# Reading an Antibody Interface: VH and VL Against a DUF2188 Domain

## The two partners and the site

The target is a DUF2188 domain-containing protein from Methylobacterium. The binder is an antibody Fv, a heavy-chain variable domain (VH) paired with a light-chain variable domain (VL). Residues are numbered sequentially along each chain.

Target sequence: MWILQWGDSTNRAGGQWNHEEHESSEKALAAAKTKLQMGLFAHAIHSPAGVQWMTGDEITNAVEQDEAVPTP

Starting Fv, VH then VL: VH: QVQLQQSGPEDVKPGASVKISCKASGYSIFTKLNYWNWVKQSPGKGLEWLAHIEYDGDTTYNPSLKSRATLTVDKSSSTVYLELRSLTSEDSSVYYCARQRQLNYVMRMNYWGQGTTVTVSS VL: DIVMTQTPSSLPVSLGDQASISCRSSQSLLDSYGDNALEWYLQKPGQSPKLLIYKASSRASGVPDRFSGSGSGTDFTLKISRVEAEDLGIYYCFQNLETPYTFGAGTKLELK

Here is the predicted structure of the unmutated complex.
């Protein structure tokens, strides 16, 4: 299972993140983007092997890329 | 794609008011944690942050405006307005709108309008 | 108000040079999460400002890796490892820690 670590300002202060399991990296990233849009933290996404796949900055940049439309 | 389209140039007399607009287009950009900023650039000078307004109408103004400005939002047209009153020649500038979005508790102005030139002359 | 001091005001370069621009704030820009509320913008002639760097060192989407930001607290640096013609213009640092948000006076990157 892919693990999304997320939380609010209380979680950030305490260093204790909520974990959310997902069947794929794509579903984990979509859930992370939703957390950001709600004003929450998306701290990291970990692969089933426990390797950090995306940092919070990478997730943030992914949201910003969704807002851009390439111009030919 | 998020795009910010501002109203055209304004030529006005001292003491008058102007209301310049910034229309947002793209997917939903009038959502929580979005701040709409106005930035002033005088000829040959740098940038000055003026104010921001949030989707719910919460506003913050630079004291340099001396209470001469009002920011409003029209949700139905996805437009943010800056009204400047009691204009002087010192208000002659290019005015930019810029969208600032909080993502992961980090703010950045990542989309800017093209600028609106205001000329105040007698 | 947080005062942002940029140096130099003008930076003449040849294409291919490394460029370095300094920004100093009158008080720490570290927020409660340990991030620096410091951004860098480029304004090319006739254009709106464009975000290059946020959080002092994070490149915005689409910004080439020849741009790097560094520093923490009150002292910040923007470096361009190899200046290209498209990099010419005026660079501004900007603090968004507390209102009124403030810009540096700008650094004009220009050809010798």
């Amino acid at each position: 299972m892919w693990i999304l670590q997320w939380g609010d300002s209380t979680n950030r202060a305490g260093g204790q993140w909520n974990h959310e399991e997902h069947e794929s990296s794509e579903k984990a990233l979509a859930a992370a983007k939703t957390k950001l849009q709600m004003g929450l933290f998306a701290h990291a996404i970990h692969s089933p092997a426990g390797v950090q796949w995306m940092t919070g900055d990478e997730i943030t940049n992914a949201v910003e890329q969704d807002e851009a439309v390439p111009t030919p | 794609q998020v795009q910010l389209q501002q109203s055209g140039p304004e030529d006005v007399k001292p003491g008058a008011s102007v209301k310049i607009s910034c229309k947002a287009s793209g997917y939903s950009i009038f959502t929580k944690l979005n701040y709409w900023n106005w930035v002033k650039q005088s000829p040959g000078k740098g940038l000055e942050w003026l104010a921001h307004i949030e989707y719910d109408g919460d506003t913050t103004y630079n004291p340099s405006l001396k209470s001469r400005a009002t920011l409003t939002v029209d949700k139905s047209s996805s437009t943010v307005y800056l009204e400047l009153r009691s204009l002087t020649s010192e208000d002659s500038s290019v005015y930019y709108c810029a969208r600032q979005r909080q993502l992961n508790y980090v703010m950045r102005m990542n989309y800017w309008g093209q600028g609106t030139t205001v000329t105040v002359s007698s | 108000d947080i005062v942002m001091t940029q140096t130099p005001s003008s930076l003449p370069v040849s294409l291919g040079d490394q460029a370095s621009i300094s920004c100093r704030s009158s008080q720490s820009l570290l927020d409660s999460y340990g991030d620096n509320a410091l951004e860098w913008y480029l304004q090319k002639p006739g254009q709106s400002p464009k975000l290059l760097i946020y959080k002092a060192s994070s490149r915005a989407s689409g910004v080439p890796d020849r741009f790097s930001g560094s520093g923490s607290g009150t002292d910040f640096t923007l470096k361009i490892s190899r200046v290209e013609a498209e990099d010419l213009g005026i660079y501004y640092c900007f603090q968004n820690l507390e209102t009124p948000y403030t810009f540096g006076a700008g650094t004009k990157l220009e050809l010798k």

All structures here are computed models, and every effect on binding is an estimate that no experiment has tested.

The modelled site combines target helices, a short strand (Phe41 and Ala42) and the loop at Gly39 and Leu40. CDR-H3 of VH supplies most of the contacts. Its Arg99 and Arg101 form salt bridges with target Glu67, and Arg108 forms one with target Glu64. Between these arginines, Leu103, Asn104 and Tyr105 meet a more hydrophobic surface around target Leu36, Leu40, Phe41, Thr60 and Val63. VL adds Tyr33 near target Arg12, and Tyr54, Lys55 and Ser58 near target Asp57 and Asn61.

Each mutant below is compared with the parent, the best design so far.

## The centre of CDR-H3 and its surroundings

The first mutant carries valine in place of VH Asn104 and glutamate in place of VL Tyr33. Asn104 packs against target Leu36 and Phe41, and its side chain hydrogen-bonds to the backbone of Ala42 and Gly56. Tyr33 packs on target Arg12 and Phe41 and makes a backbone hydrogen bond to Arg12. The mutant underperforms the parent in silico by a wide margin, and the parent stays. Neither new side chain is placed reliably. Valine cannot hydrogen-bond through its side chain, which may contribute, but the two substitutions are not separated.

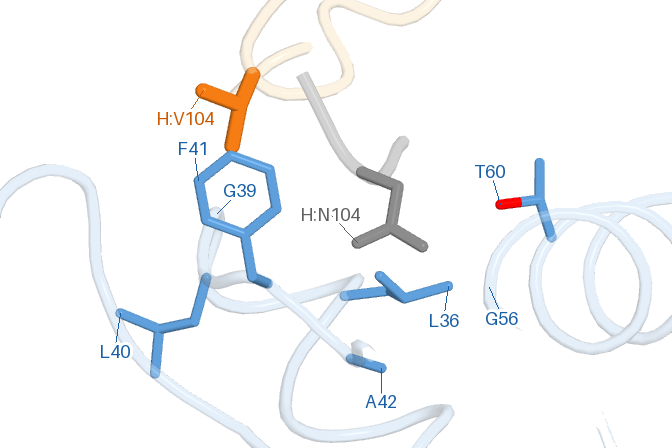
Valine in place of VH Asn104, laid onto the parent's pose, with the old side chain gray, the new one orange and target residues including Leu36, Phe41, Ala42 and Gly56 blue. In every panel, a dashed line is a polar contact in that particular model; the description keeps to bonds found in a majority of the models.

The second mutant pairs lysine in place of VH Tyr27, a CDR-H1 residue that only grazes target Asp66 and Glu67, with phenylalanine in place of VH Arg101, which holds a salt bridge with Glu67. The predicted effect is negative, and the parent is kept. The model gives no dependable position for either residue. Phenylalanine has no charge to offer Glu67, a plausible part of the loss.

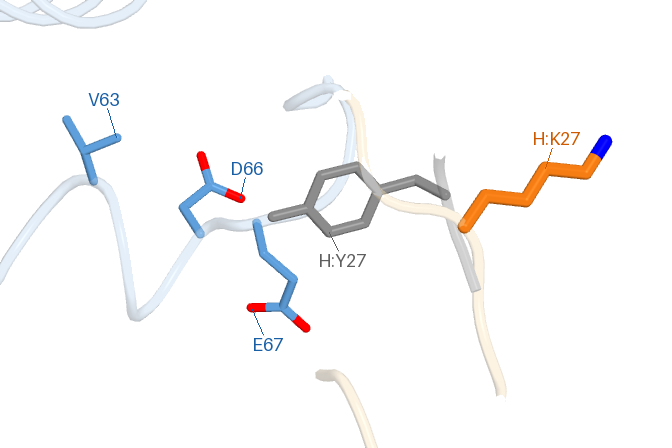
Lysine in place of VH Tyr27, with target Val63, Asp66 and Glu67.

Next, leucine in place of VH Asn104 is combined with tryptophan in place of VH Tyr111. Tyr111, late in CDR-H3, packs on target Glu67 and hydrogen-bonds through its side chain to the backbone of Ala68. This mutant underperforms in silico, so the parent is unchanged. The new contacts cannot be read with confidence. Leucine is close to asparagine in size but lacks its polar amide, which may matter here; the tryptophan's own effect remains unknown.

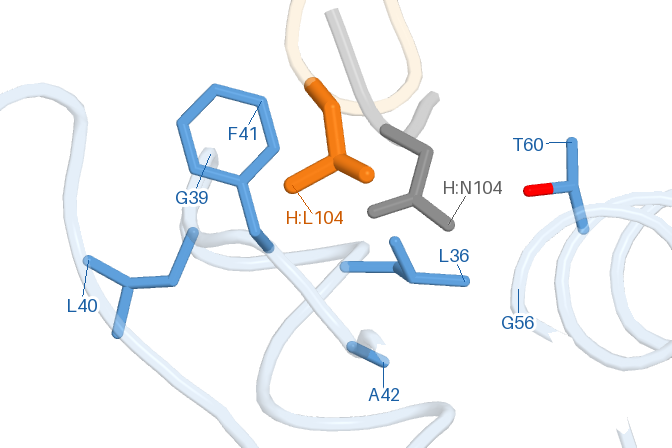
Leucine in place of VH Asn104, with target Leu36, Phe41, Ala42, Gly56 and Thr60.

A single substitution follows: arginine in place of VH Tyr105. The tyrosine packs on target Leu40 and Phe41, and its side chain hydrogen-bonds to the backbone of Gly39. Again the predicted effect is negative, and the tyrosine is retained. Arginine's placement is uncertain, but exchanging an aromatic ring for a charged chain probably suits the hydrophobic Leu40 and Phe41 poorly.

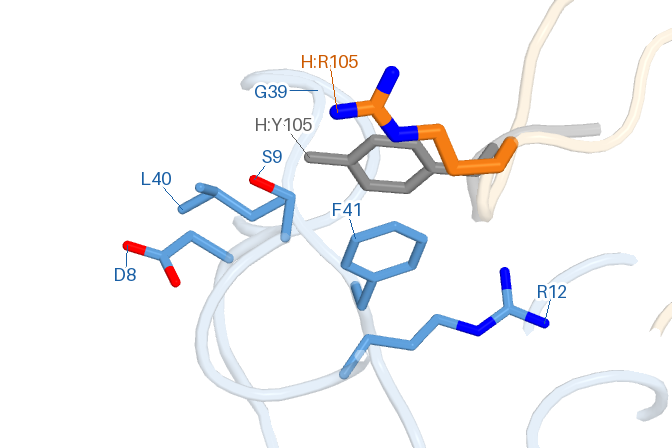
Arginine in place of VH Tyr105, with target Ser9, Gly39, Leu40 and Phe41.

## CDR-L1 and the heavy-chain loops

In CDR-L1, methionine takes the place of VL Gly34, which has no lasting contact with the target. The mutant performs on a par with the parent in silico and is not carried forward. Methionine finds no stable target contact either, although neighbouring VL Tyr33 loses its backbone hydrogen bond to target Arg12. The neutral result fits a position that does not itself touch the target.

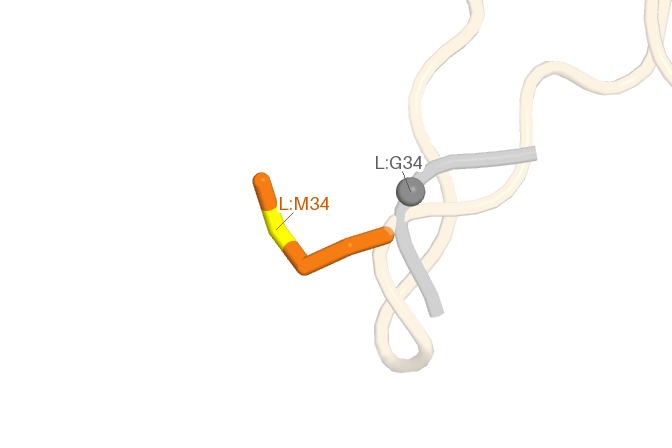
Methionine in place of VL Gly34, with no target residue close enough to be drawn.

The following mutant has tyrosine in place of VH Arg99, a salt-bridge partner of target Glu67, and isoleucine in place of VH Asn104, with its packing and backbone hydrogen bonds as before. It falls far below the parent in silico, and neither substitution is kept. The modelled contacts of both new residues are unreliable. Tyrosine removes a positive charge facing Glu67 while isoleucine removes an amide, so the loss cannot be assigned to one of them.

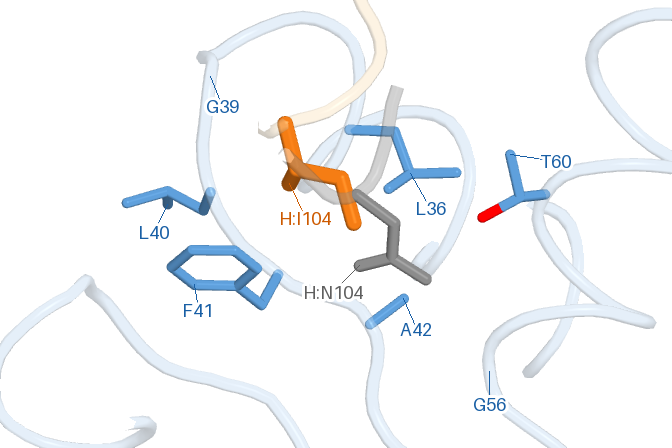
Isoleucine in place of VH Asn104, with target Leu36, Phe41, Ala42, Gly56 and Thr60.

Two glutamates come next, one in place of VH Ser28 in CDR-H1, which has no stable target contact, and one in place of VH Gln102 in CDR-H3, which brushes target Leu36. This mutant outperforms the parent in silico, and both glutamates are carried forward. Neither makes a steady contact, and the model even loses the packing of VH Leu103 on target Leu36 and the backbone hydrogen bond from VL Tyr33 to Arg12. The contacts do not explain the gain.

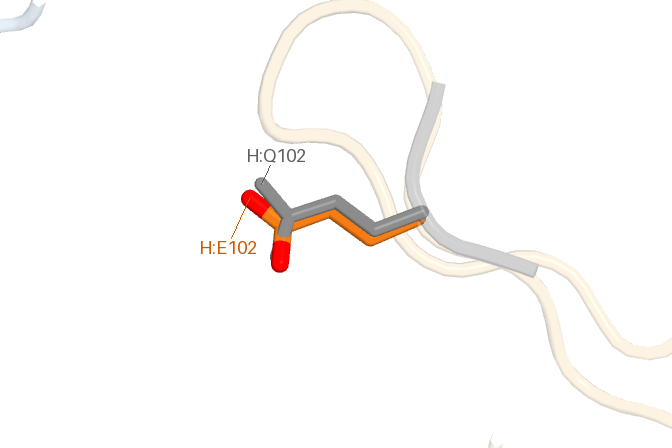
Glutamate in place of VH Gln102, with no target residue close enough to be drawn.

## Arg101, Asn104 and Tyr105

In this parent, VH Arg101 both packs on target Glu67 and forms a salt bridge with it. Asparagine in place of Arg101, tested alone, underperforms in silico, and the arginine stays. Asparagine's pose is not well determined. It is polar but uncharged, so losing the attraction to Glu67 is the likely cost.

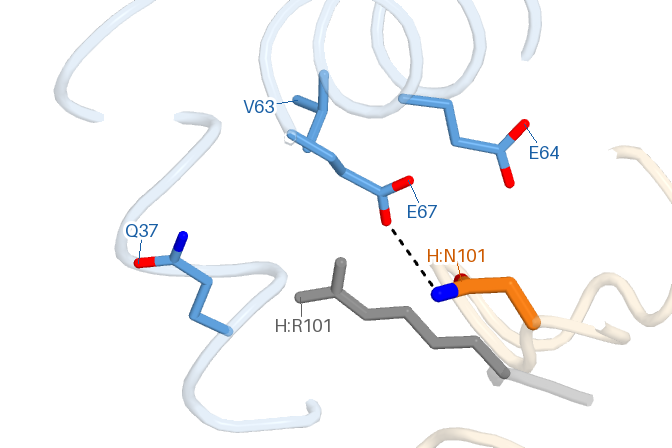
Asparagine in place of VH Arg101, with target Gln37, Val63, Glu64 and Glu67.

Isoleucine in place of VH Asn104 is now examined by itself. In the parent, the asparagine packs on target Leu36 and Phe41 and hydrogen-bonds to the backbone of Ala42 and Gly56 and to Thr60. The predicted effect is strongly negative, and Asn104 remains. No trustworthy contacts replace the old ones. Isoleucine is bulky enough to pack but cannot hydrogen-bond through its side chain, a likely reason for the loss.

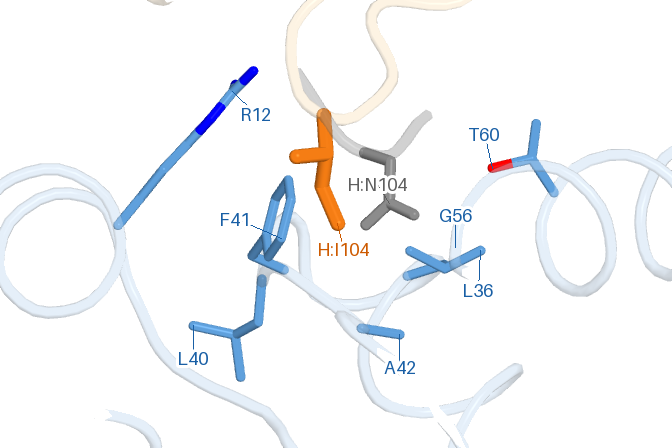
Isoleucine in place of VH Asn104, laid onto the parent's pose, with target Leu36, Phe41, Ala42, Gly56 and Thr60.

Another double mutant places glutamine at VH Tyr105 and histidine at VL Tyr54. Tyr105 now packs on target Ser9, Leu40 and Phe41 and hydrogen-bonds to the backbone of Ser9; Tyr54, a framework residue, hydrogen-bonds to target Asn61. The pair underperforms in silico and is dropped. Glutamine keeps only the packing on Phe41, and histidine makes no stable contact. Loss of the aromatic ring at position 105 may contribute, but histidine's share is unresolved.

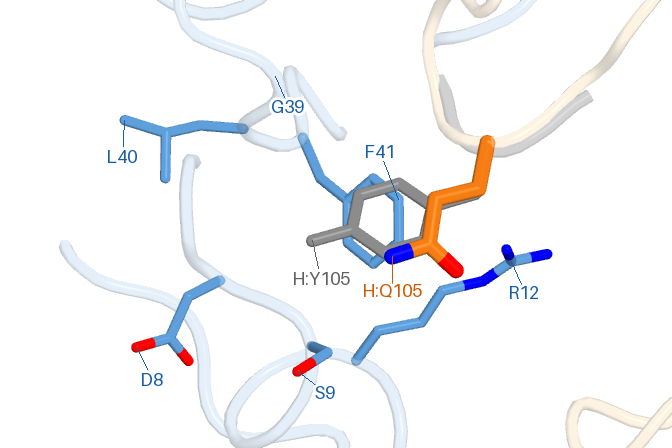
Glutamine in place of VH Tyr105, with target Ser9, Gly39, Leu40 and Phe41.

Serine in place of VH Asn104 offers a small polar alternative at the same contacts. The mutant falls well short of the parent in silico, so asparagine is retained. Serine's contacts cannot be assigned confidently. It can still hydrogen-bond, but it is smaller and has no amide, so polarity alone is probably not enough here.

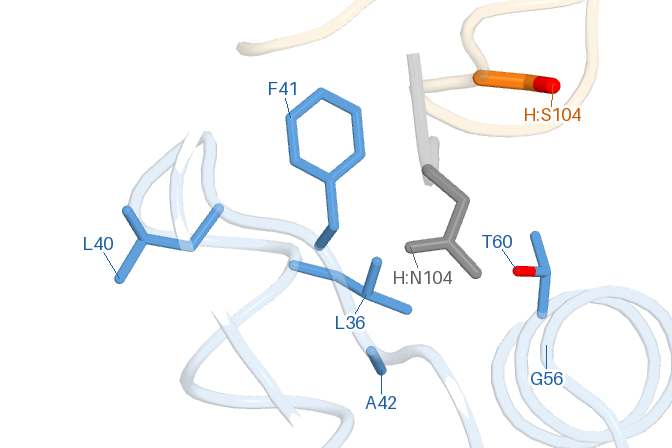
Serine in place of VH Asn104, with target Leu36, Phe41, Ala42, Gly56 and Thr60.

The next mutant joins lysine in place of VH Tyr27, which lightly touches target Glu67, to glutamate in place of VH Tyr105, with its contacts at Ser9, Leu40 and Phe41. The predicted effect is negative, and neither substitution is adopted. Lysine has no lasting contact, while glutamate retains only Phe41. A charged, non-aromatic side chain is probably a poor match for that surface, though lysine's effect is not isolated.

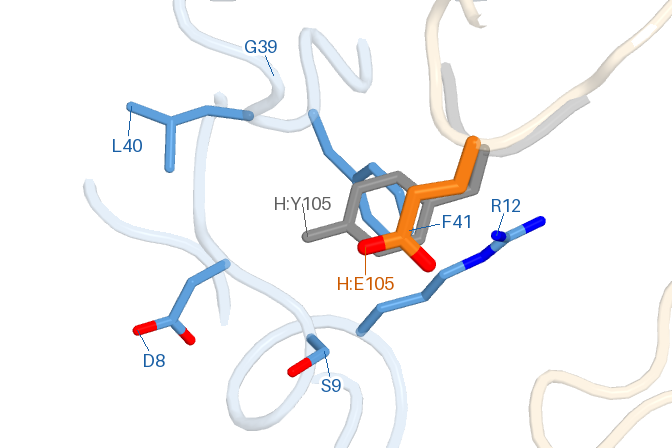
Glutamate in place of VH Tyr105, with target Ser9, Arg12, Leu40 and Phe41.

## VL position 54 and the flanks of CDR-H3

Valine in place of VL Tyr54 is tested alone, at the residue that hydrogen-bonds to target Asn61. It outperforms the parent in silico and is carried forward. Valine makes no steady target contact, so the gain comes despite a lost hydrogen bond, and the contacts offer no explanation.

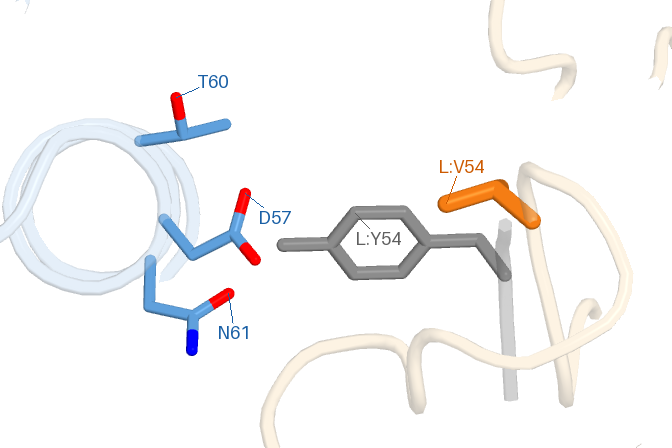
Valine in place of VL Tyr54, with target Asp57, Thr60 and Asn61.

In CDR-H3, isoleucine in place of VH Leu103, which packs on target Thr60 and Val63, is paired with tryptophan in place of VH Tyr111, which packs on Glu67. The predicted effect is positive, and both enter the parent. Isoleucine packs on Thr60, Val63 and Glu64, and tryptophan keeps the packing on Glu67. Elsewhere, VH Tyr105 gains packing on Arg12, VH Asn110 a hydrogen bond to Glu64, and VL Tyr33 packing on Ala13. These added contacts may help, but the two substitutions cannot be ranked.

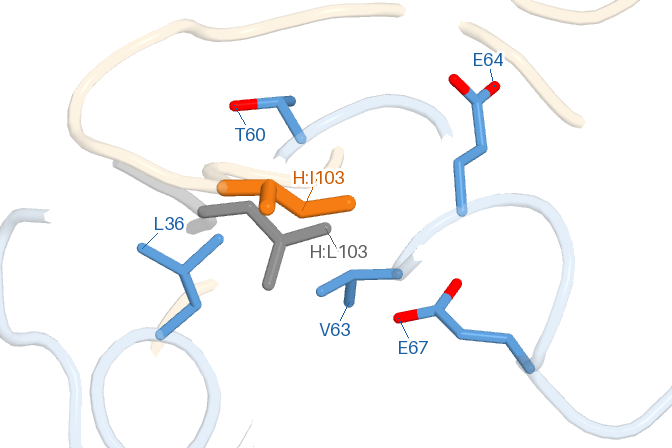
Isoleucine in place of VH Leu103, with target Leu36, Thr60, Val63 and Glu64.

The next mutant sets asparagine in place of VH Tyr105 and returns tyrosine in place of VL Val54. Tyr105 packs on target Ser9, Arg12, Leu40 and Phe41 and hydrogen-bonds to the backbone of Ser9 and Gly39; Val54 has no stable contact. The mutant underperforms in silico by a large margin, and the parent stands. Asparagine keeps only Phe41, and VH Asn104 loses packing on Phe41 and Ala42, even as Tyr54 regains its hydrogen bond to Asn61. The smaller, non-aromatic residue at 105 is a plausible contributor, not an isolated cause.

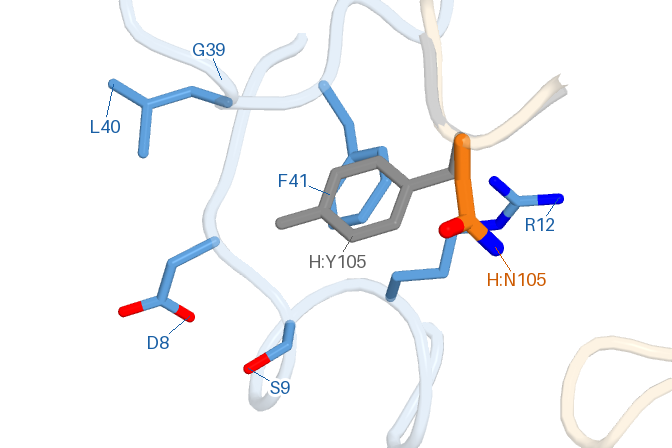
Asparagine in place of VH Tyr105, with target Ser9, Arg12, Gly39, Leu40 and Phe41.

Leucine now returns in place of VH Ile103, which packs on target Thr60, Val63 and Glu64, alongside lysine in place of VH Met107, which has no steady contact. This mutant outperforms the parent in silico, and both substitutions are kept. Leucine packs on Leu36, Thr60 and Val63, while lysine touches nothing consistently. VH Asn104 loses packing on Ala42, and Tyr105 loses its contacts with Arg12 and the Gly39 backbone. The contacts do not settle the source of the gain.

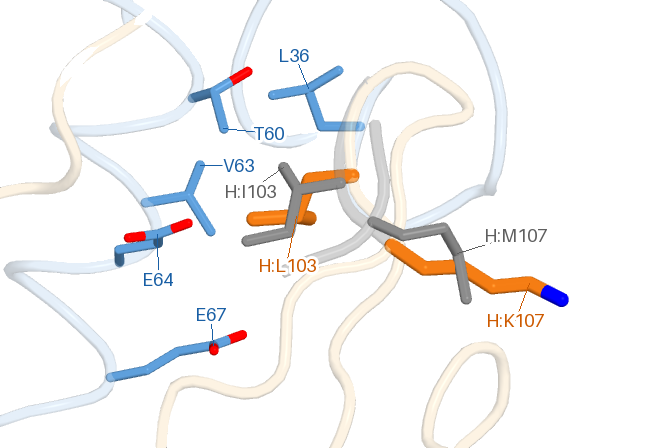
Leucine in place of VH Ile103 and lysine in place of VH Met107, with target Leu36, Thr60, Val63 and Glu64.

Another mutant combines histidine in place of VH Arg101, which packs on and salt-bridges target Glu67, with isoleucine in place of VH Asn104, which packs on Leu36 and Phe41 and hydrogen-bonds to Thr60 and the backbone of Ala42 and Gly56. The predicted effect is strongly negative, and the parent is unchanged. Neither replacement settles into a reliable pose. Isoleucine's missing amide is a likely factor, consistent with its result alone; histidine's contribution is not separable.

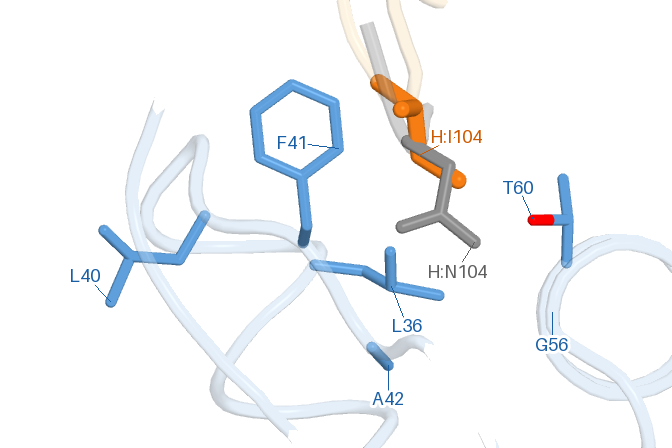
Isoleucine in place of VH Asn104, with target Leu36, Phe41, Ala42, Gly56 and Thr60.

## The complete interface

The best design is therefore the parent that emerges from the leucine and lysine mutant. It differs from the start by Glu28, Glu102, Lys107 and Trp111 in VH and Val54 in VL, with Leu103 restored. It far outperforms the starting Fv in silico, with moderate confidence in its modelled interface.

Best design, VH then VL: VH: QVQLQQSGPEDVKPGASVKISCKASGYEIFTKLNYWNWVKQSPGKGLEWLAHIEYDGDTTYNPSLKSRATLTVDKSSSTVYLELRSLTSEDSSVYYCARQRELNYVKRMNWWGQGTTVTVSS VL: DIVMTQTPSSLPVSLGDQASISCRSSQSLLDSYGDNALEWYLQKPGQSPKLLIVKASSRASGVPDRFSGSGSGTDFTLKISRVEAEDLGIYYCFQNLETPYTFGAGTKLELK

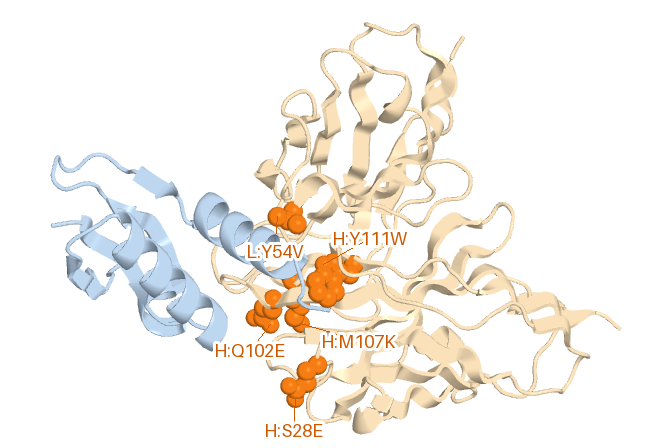
The whole complex, with the target pale blue, the binder pale orange and the side chains that differ from the start shown as orange spheres.

## What this target wants from a binder

The predictions favor a CDR-H3 that carries the interface. At VH 104, they favor asparagine: isoleucine and serine each fare far worse alone, and valine and leucine appear only in losing pairs. Both packing size and a side-chain amide seem to be needed, so purely hydrophobic or shortened replacements are best avoided.

At VH 105, an aromatic tyrosine suits target Ser9, Leu40 and Phe41. Arginine fails alone; glutamine, glutamate and asparagine fail in company. At VH 101, a positive charge facing target Glu67 is favored, since asparagine alone is worse. Arg99 probably plays a similar role, but it is never tested alone.

VH 103 accepts leucine or isoleucine against Thr60 and Val63, and VH 111 accepts tryptophan against Glu67, though both lessons come from combined substitutions. In VL, valine is favored over tyrosine at 54 despite the lost hydrogen bond to Asn61, a reminder that one more contact is not always a better prediction. The gains with Glu28, Glu102 and Lys107 lack a contact-based explanation and should not be turned into a general rule about charge.